The starting design is an antibody Fv set against a YdhG-like domain-containing protein from unclassified Candidatus Saccharibacteria.

Target: MHPLRPKVENIDEYLKLFPSDTQEKLEQIRTLIKESAPDTTETISYAIPCYKLGKKPVIYFAGYEKHVGIYPLPHNIDEAFEKELSSYVAGKGTLKFMLDQPLPIALIKKVILHKYAEAARNT

Starting design: VH: EVQLVESGGGLVQPGGSLRLSCAASGYDLEFSEVNWVRQAPGKGLEWVGRIIVIIGLTQYSGKFKGRFTISADTSKNTAYLQMNSLRAEDTAVYYCAREADDDTTALTVWGQGTLVTVSS VL: DIQMTQSPSSLSASVGDRVTITCRSSQSLESESGNNYLEWYQQKPGKAPKLLIYKASTLQSGVPSRFSGSGSGTDFTLTISSLQPEDFATYYCFQTYSPPYTFGQGTKVEIK

Predicted complex (target, then binder):
């Protein structure tokens, strides 16, 4: 169940909605995207952070009470990659990372690079 | 080009159910949202609700008391409005509409509408 | 819920007249960044609504420049500077600041 959020217009405003622990995790994801997908631009889409390549959405992320989420799941991944992600998959299309655990940085970078490559091939 | 086409309207008895479809083309529904808006004959526009597909968030006007459910099927690039326990006052043209992907936050794309008539 | 009240409910005017329609919200529609999430739609009989103005004052691409929007906070105005025969329609304001989203009741513009 996703809570309703106030209207925000950029990621800095979005981050202010959360406690500092959550802000830190969201900022880590933001930084990883900037490093891994440098041609993308950040925006807010549907009240959550989004990075786009041109007009094409590449990745969304959001904060919640006890976790952060990355959307959507990467497509056309091999079995080994799918297995690495399996404990983080929630629902139909969410990667869920609990706030009481460190983010798996290397895995998240791998997801970002895959999704960036998907978007670049389709442009 | 981006297009929305509603279907599934028709005549239904009070207490019945009906499922409307909103078929999207020219873009991926997964990365978008769909609003449902209705208009009773001779009356104004009324927002029914929306779905933000990527995060699975649905929001509704409280007027429908949980009788309506919005969903999406990304494999068919189609959104749905499931209407249950229909009443005469639900008689309306039902539109689906979406905001543009980029610079606007407003409903720039509308379908043609589909008529639902709830009559004894 | 945010209530939207339009005034007048209907009006008659001649081609060339300046027409003003107002919309009042029960709560401010202004974001922290100063944007007002108020839209104006035109609807002709038997047709889907058409976006005219978004963020209170931004003219949608392809909409004639005789249409303009103004206002902030709770009070908003749509102006048609020189009414044309094709402007015979019903006009709605719509807020997208906070769910549930809500339309005004509409203003029917009839041309004499």
């Amino acid at each position: 169940m996703h809570p309703l959020r106030p209207k925000v217009e950029n990621i800095d405003e979005y981050l202010k909605l959360f406690p500092s622990d959550t802000q830190e995790k969201l900022e880590q994801i933001r930084t990883l995207i900037k490093e891994s997908a440098p041609d993308t631009t950040e925006t807010i889409s549907y009240a959550i952070p989004c990075y786009k390549l041109g007009k094409k959405p590449v990745i969304y992320f959001a904060g919640y009470e006890k976790h952060v989420g990355i959307y959507p799941l990467p497509h056309n991944i091999d079995e080994a990659f799918e297995k690495e992600l399996s404990s983080y998959v929630a629902g139909k299309g969410t990667l869920k990372f609990m706030l009481d655990q460190p983010l798996p940085i290397a895995l998240i970078k791998k997801v970002i690079l895959h999704k960036y490559a998907e978007a670049a091939r389709n442009t | 080009e981006v297009q929305l086409v509603e279907s599934g309207g028709g005549l239904v008895q009070p207490g019945g159910s009906l499922r409307l479809s909103c078929a999207a083309s020219g873009y991926d529904l997964e990365f978008s949202e769909v609003n449902w808006v209705r208009q009773a004959p001779g009356k104004g526009l009324e927002w029914v609700g929306r779905i933000i597909v990527i995060i699975g968030l649905t929001q509704y006007s409280g007027k429908f008391k949980g009788r309506f459910t919005i969903s999406a099927d990304t494999s068919k690039n189609t959104a749905y409005l499931q209407m249950n326990s229909l009443r005469a006052e639900d008689t309306a043209v039902y539109y689906c509409a979406r905001e543009a992907d980029d610079d606007t936050t407003a409903l720039t794309v509308w379908g043609q509408g589909t008529l639902v008539t709830v009559s004894s | 819920d945010i209530q939207m009240t339009q005034s007048p409910s209907s009006l008659s005017a001649s081609v060339g007249d300046r027409v003003t329609i107002t919309c009042r919200s029960s709560q401010s529609l202004e974001s922290e960044s100063g944007n007002n999430y108020l839209e104006w739609y035109q609807q002709k009989p038997g047709k889907a609504p058409k976006l005219l103005i978004y963020k209170a004052s931004t003219l949608q691409s392809g909409v004639p420049s005789r249409f303009s929007g103004s206002g902030s906070g709770t009070d908003f105005t749509l102006t048609i500077s020189s009414l044309q025969p094709e402007d015979f329609a019903t006009y709605y304001c719509f807020q997208t600041y906070s769910p549930p989203y809500t339309f005004g009741q509409g203003t029917k513009v009839e041309i004499k």

Numbering is sequential along each chain. Binder residues are marked VH or VL, and unmarked ones belong to the target. VH covers a largely aromatic patch of Tyr46, Pro57, Tyr60, Tyr71 and Pro72, while VL hydrogen-bonds to Lys7, Glu9 and Glu13. Each trial alters the baseline, the best design so far. All structures and outcomes here are computed predictions, not measurements.

Problem: VH Thr104 has no steady contact, VH Thr105 grazes Lys7, and VL Ser98 has no steady contact. What is the predicted verdict on VH Thr104Val/Thr105Gln with VL Ser98Ile?

Solution: Beneficial, and this becomes the baseline. The pose shifts and VL Ile98 packs against Pro6. VH Asp101 gains a hydrogen bond to Ser45, packing on Tyr46 and a salt bridge to Lys52, though some other aromatic packing goes. The new contacts plausibly help, but no single swap can take the credit.

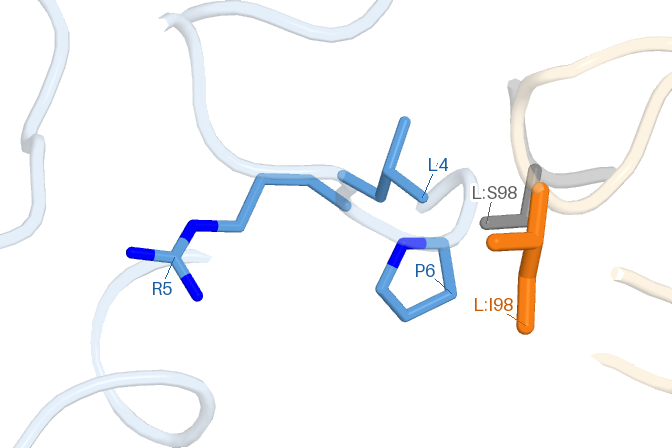
VL Ser98Ile near Leu4, Arg5 and Pro6, with the old side chain gray, the new one orange and target residues blue. These views use one predicted model apiece and draw its polar contacts as dashes; the discussion ignores those that don't recur across predictions.

Problem: VH Glu30 now lacks steady contact, VL Asn35 hydrogen-bonds to Glu9, and VL Thr96 bonds to Lys7 through backbone and side chain. Should VH Glu30Asp with VL Asn35Thr/Thr96Asn be considered a gain-of-binding variant?

Solution: No, it is predicted to lose binding. VL Thr35 still holds Glu9, but VL Asn96 keeps only the backbone bond, and VL Ser31 loses its bond to Glu9. A thinner polar network may be responsible.

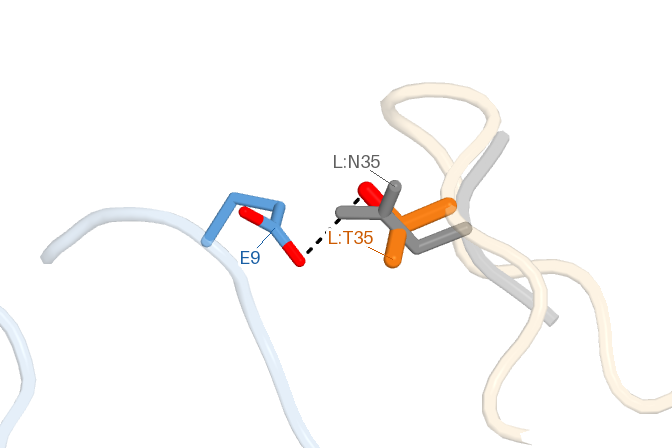
VL Asn35Thr beside Glu9.

Problem: VH Ala100 has no steady contact, VL Ser31 hydrogen-bonds to Glu9, and VL Thr96 holds Lys7. With VH Ala100Leu and VL Ser31Thr/Thr96Asn, would the complex be more or less stable?

Solution: About equally stable in the model, so the baseline stays. VL Thr31 packs on Glu9 without bonding, and VL Asn96 again keeps only the backbone bond. VH Asp102 takes over Ser45 and Lys52 from VH Asp101. Gains and losses may cancel.

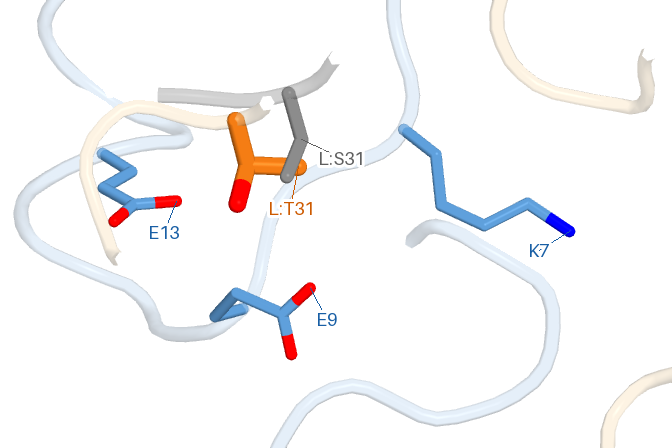
VL Ser31Thr near Lys7, Glu9 and Glu13.

Problem: VH Asp101 bonds to Ser45, packs on Tyr46 and pairs with Lys52. How does VH Asp101Tyr fare against the baseline?

Solution: It is predicted to fare worse. The ring lies against Tyr46, Lys52, Pro57 and Tyr60, but the hydrogen bond and salt bridge vanish. Broader packing apparently cannot replace a well-placed carboxylate.

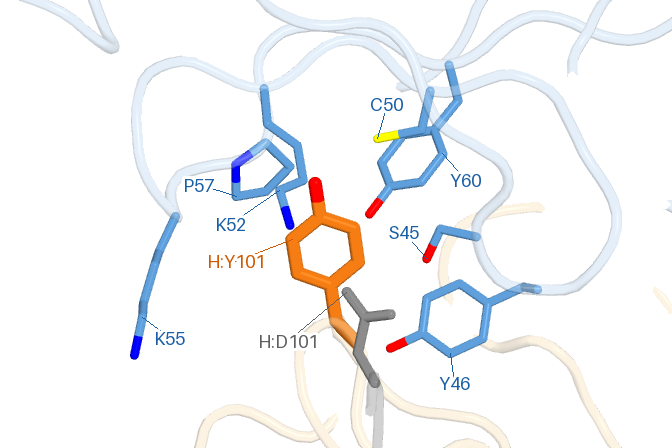
VH Asp101Tyr among Ser45, Tyr46, Lys52, Pro57 and Tyr60.

Problem: VH Phe31 brushes Tyr46, VH Ser32 makes a backbone hydrogen bond to it, and VL Tyr101 grazes Lys7. The claim is that VH Phe31Trp/Ser32Thr with VL Tyr101Arg would impair recognition. True?

Solution: True, according to the prediction. VH Trp31 bonds to Tyr46 through its backbone and packs on Pro57 and Tyr60, but VH Thr32 loses its bond. VL Arg101 puts positive charge near Lys7, VL Thr96 loses its backbone bond there, and VL Glu32 loses a salt bridge to Lys16. These costs may outweigh the added packing.

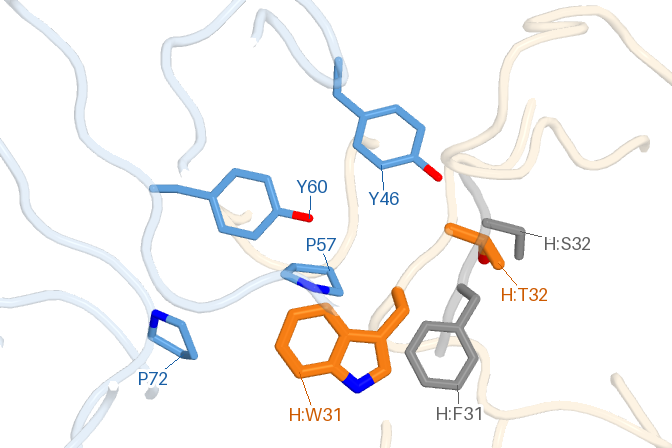
VH Phe31Trp/Ser32Thr near Tyr46, Pro57, Tyr60 and Pro72.

Problem: VH Ile52 packs on Tyr46. Would VH Ile52Trp bind more weakly or more strongly than the baseline?

Solution: More weakly, the model suggests. VH Trp52 still packs on Tyr46 and finds no new partner. The contacts do not explain the drop, though the large indole may fit poorly.

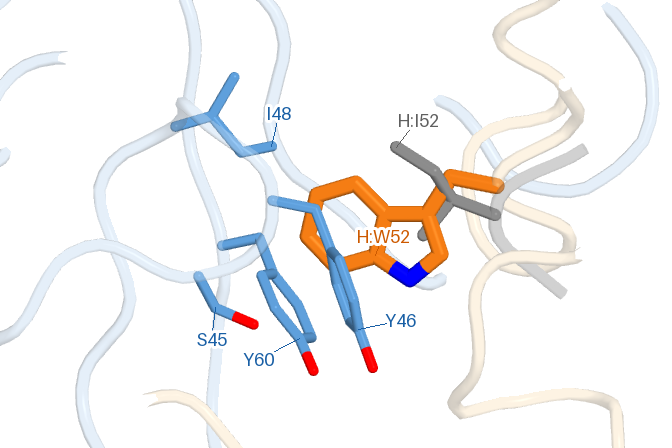
VH Ile52Trp near Ser45, Tyr46, Ile48 and Tyr60.

Problem: VH Phe31 brushes Tyr46, VL Ser31 bonds to Glu9, and VL Pro99 skims Leu4 and Arg5. What is the predicted verdict on VH Phe31Tyr with VL Ser31Met/Pro99Ala?

Solution: Neutral, and the baseline stands. In a shifted pose, VH Tyr31 makes a backbone bond to Tyr46 and packs on Pro57 and Tyr60. VL Met31 trades its hydrogen bond for packing on Lys7 and Glu9, while VL Glu32 lets go of Lys16. The exchanges seem to balance.

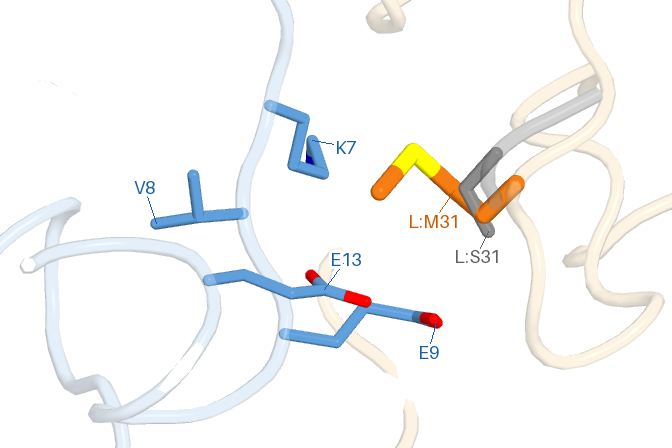
VL Ser31Met near Lys7, Val8, Glu9 and Glu13.

Problem: VH Ile55 packs on Tyr60 and Tyr71, and VH Leu57 on His2. VL Tyr97 lies against Pro6 and Lys7, bonding backbone to backbone with the latter. Is VH Ile55His/Leu57Phe with VL Tyr97Asp a gain-of-binding variant?

Solution: No, predicted binding falls. The pose moves, with VH His55 bonding to the Tyr46 backbone and packing on Ile48 and Tyr71, and VH Phe57 reaching Leu4. VL Asp97 loses both packing and backbone bond, and VL Ile98 leaves Pro6. Loosening this grip is a likely cost.

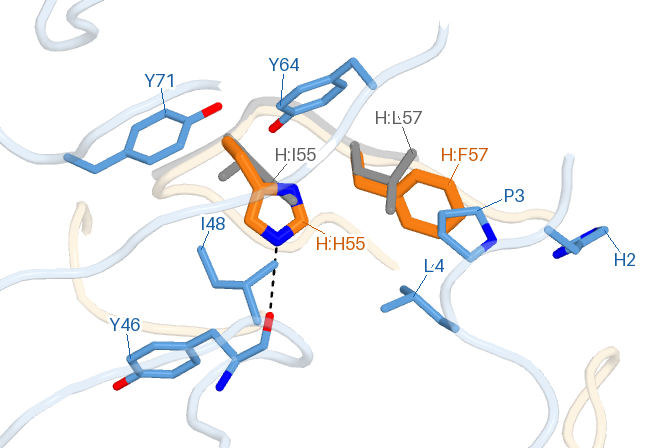
VH Ile55His/Leu57Phe near His2, Leu4, Tyr46, Ile48 and Tyr71.

Problem: VL Tyr37 packs on Lys7 and Glu9 and hydrogen-bonds to Glu9. Would VL Tyr37Asp make the complex more or less stable?

Solution: Less stable, as modelled. VL Asp37 still touches Lys7, but places negative charge beside Glu9. The pose shifts and VH Asp101 loses its contacts. Replacing a hydrogen bond with repulsion probably explains the decline.

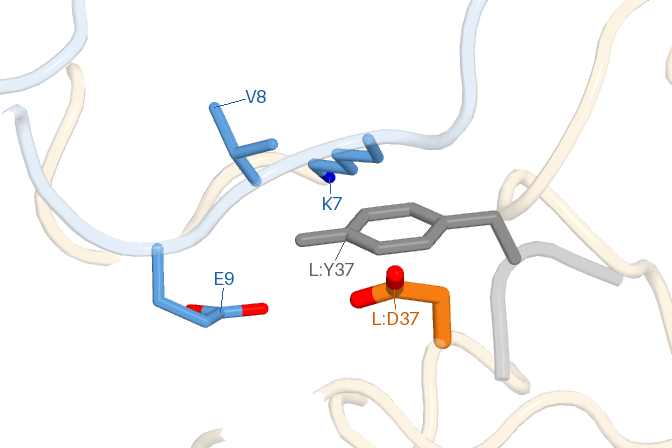
VL Tyr37Asp near Lys7, Val8 and Glu9.

Problem: VL Ser31 hydrogen-bonds to Glu9. How does VL Ser31Thr alone fare against the baseline?

Solution: It fares better in the prediction and becomes the baseline. VL Thr31 keeps the bond and adds packing on Lys7 and Glu9, presumably because it offers a methyl group as well as a hydroxyl. Its earlier companions, VH Ala100Leu and VL Thr96Asn, may have masked the benefit.

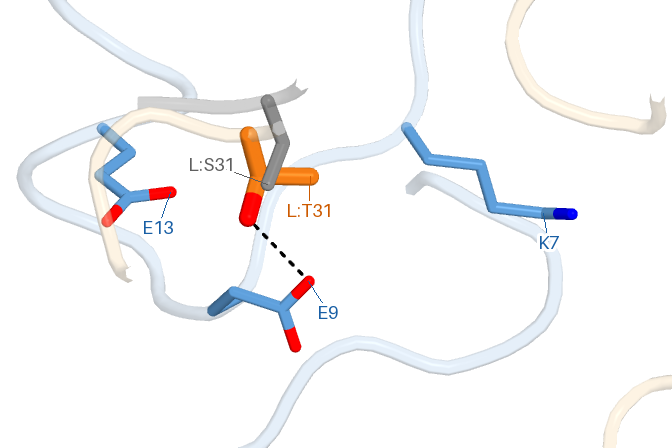
VL Ser31Thr beside Lys7, Glu9 and Glu13.

Problem: VH Asp101 holds Ser45, Tyr46 and Lys52. VL Ser33 packs on Glu9 and bonds to Glu13, and VL Tyr37 engages Lys7 and Glu9. Is it true that VH Asp101Glu with VL Ser33Gly/Tyr37Val would impair recognition?

Solution: True, recognition is expected to suffer. VH Glu101 keeps the charge yet finds no steady partner, suggesting that length matters. VL Gly33 retains only a backbone bond to Glu13, and VL Val37 touches only Lys7. Any of these losses could contribute.

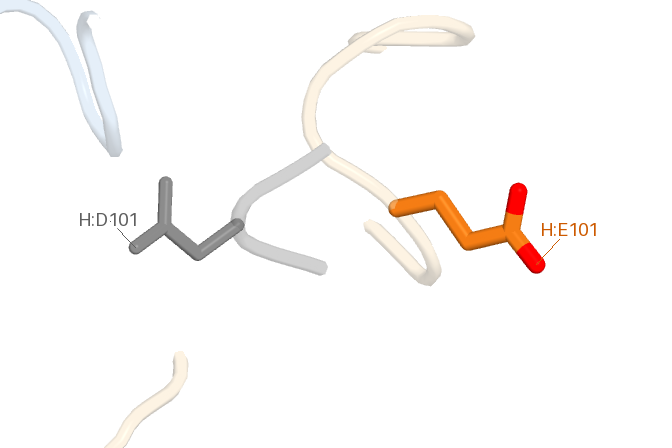
VH Asp101Glu, with no target residue close enough to be drawn.

Problem: VH Glu33 packs on Tyr46, while VL Thr31 and VL Tyr37 each pack on Lys7 and Glu9 and bond to Glu9. Would VH Glu33Arg with VL Thr31Asn/Tyr37Val bind more weakly or more strongly?

Solution: Far more weakly, by prediction. The model cannot place the binder with confidence, so no contacts can be read. Reversing a charge while disturbing the partners of Glu9 may undermine both chains at once.

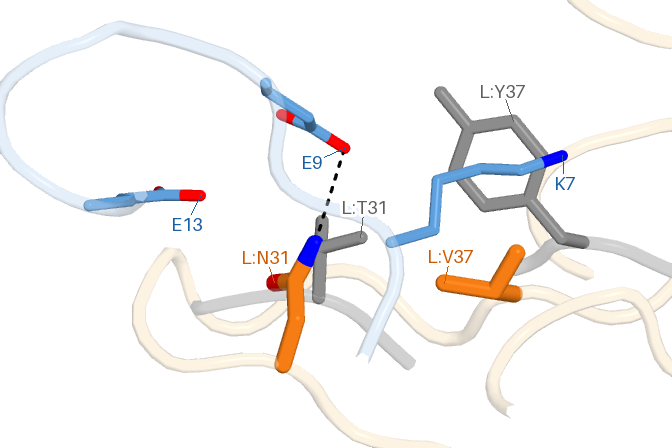
VL Thr31Asn/Tyr37Val with Lys7, Glu9 and Glu13.

Problem: VH Leu57 packs on His2, VH Thr58 brushes it, and VL Tyr101 grazes Lys7. What is the predicted verdict on VH Leu57Met/Thr58Ile with VL Tyr101Arg?

Solution: Neutral, leaving the baseline in place. VH Met57 packs on Met1 and Pro3, VH Gln59 bonds to the Pro3 backbone, and VH Asp102 takes Ser45 from VH Asp101. VL Arg101 again sits near Lys7, so that like charge appears tolerable in this setting.

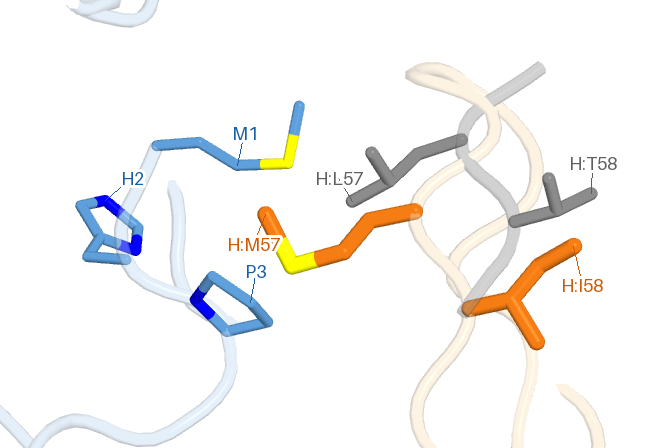
VH Leu57Met/Thr58Ile near Met1, His2 and Pro3.

Problem: VL Asn35 bonds to Glu9, VL Tyr97 packs on Pro6 and pairs with the Lys7 backbone, and VL Pro99 skims Leu4 and Arg5. Should VL Asn35Lys/Tyr97Leu/Pro99Ile count as a gain-of-binding variant?

Solution: No, the predicted loss is large. VL Leu97 preserves the packing and backbone bond. VL Lys35, despite its complementary charge, only packs on Glu9, and VL Thr31 loses hold of Lys7 and Glu9. Disruption around Glu9 is a likely cause, though removing the proline may also reshape its loop.

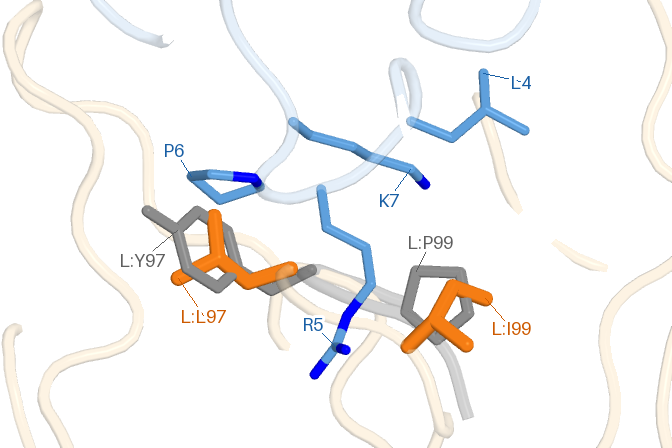
VL Tyr97Leu/Pro99Ile along Leu4, Arg5, Pro6 and Lys7.

Problem: VL Ser33 packs on Glu9 and bonds to Glu13 through backbone and side chain. Would VL Ser33Tyr leave the complex more or less stable?

Solution: Less stable, the model indicates. The ring packs on Glu9 and Glu13, but the hydrogen bonds disappear and neighbouring packing loosens. This acidic spot seems to prefer a small hydrogen-bond donor.

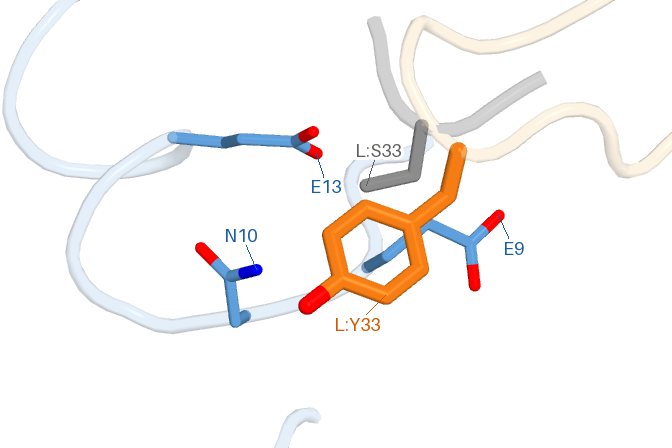
VL Ser33Tyr near Glu9, Asn10 and Glu13.

Problem: VH Ile52 packs on Tyr46, VH Ile55 now rests on Ile48 and Tyr71, and VL Tyr101 grazes Lys7. How does VH Ile52Thr/Ile55Leu with VL Tyr101Leu fare against the baseline?

Solution: It is predicted to fare better and is carried forward. VH Thr52 stays on Tyr46 and hydrogen-bonds to Arg5, which also pairs with VH Glu33, despite the nearby positive VH Arg50. VH Leu55 spreads across Tyr46, Ile48, Tyr60 and Tyr71, while VL Leu101 has no steady contact. Capturing Arg5 and filling the aromatic patch may both help, but the swaps are not tested separately.

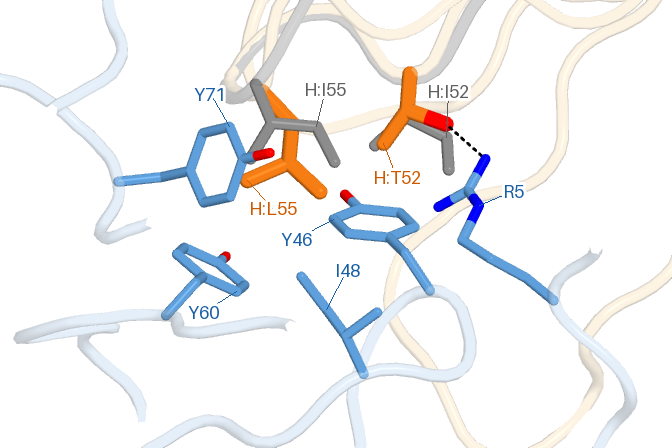
VH Ile52Thr/Ile55Leu among Arg5, Tyr46, Ile48, Tyr60 and Tyr71.

This design is the overall best, predicted to be far better than the start and to have a confidently modelled interface. It carries VH Ile52Thr/Ile55Leu/Thr104Val/Thr105Gln and VL Ser31Thr/Ser98Ile/Tyr101Leu.

Final design: VH: EVQLVESGGGLVQPGGSLRLSCAASGYDLEFSEVNWVRQAPGKGLEWVGRITVILGLTQYSGKFKGRFTISADTSKNTAYLQMNSLRAEDTAVYYCAREADDDVQALTVWGQGTLVTVSS VL: DIQMTQSPSSLSASVGDRVTITCRSSQSLETESGNNYLEWYQQKPGKAPKLLIYKASTLQSGVPSRFSGSGSGTDFTLTISSLQPEDFATYYCFQTYIPPLTFGQGTKVEIK

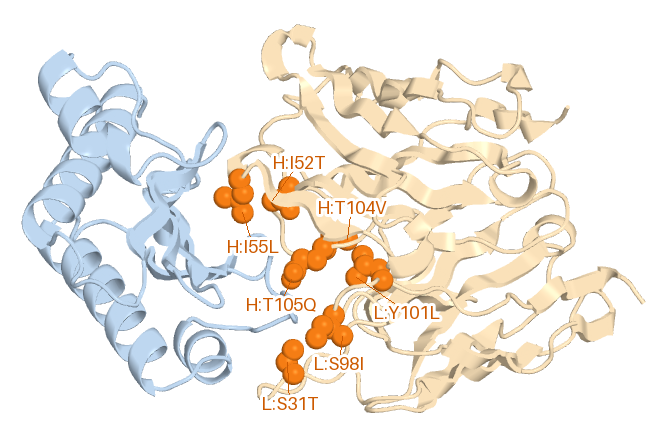
The whole final complex, with the target pale blue, the binder pale orange and side chains that differ from the start as orange spheres.

The predictions favor a binder that surrounds Glu9 and Glu13 with neutral hydrogen-bond donors: VL Thr31, VL Ser33, VL Asn35 and VL Tyr37. Along Leu4 to Lys7, they favor hydrogen bonds from VL Thr96 and the VL Tyr97 backbone, plus nonpolar packing from VL Tyr97 and VL Ile98.

On the other side, the best design meets the tyrosine patch with aliphatic VH Leu55, and Arg5 with small, polar VH Thr52 and acidic VH Glu33. A short carboxylate, VH Asp101, suits Ser45 and Lys52. The predictions discourage an acid at VL position 37, tryptophan at VH position 52, and trading the polar bonds of VH Asp101 or VL Ser33 for aromatic bulk.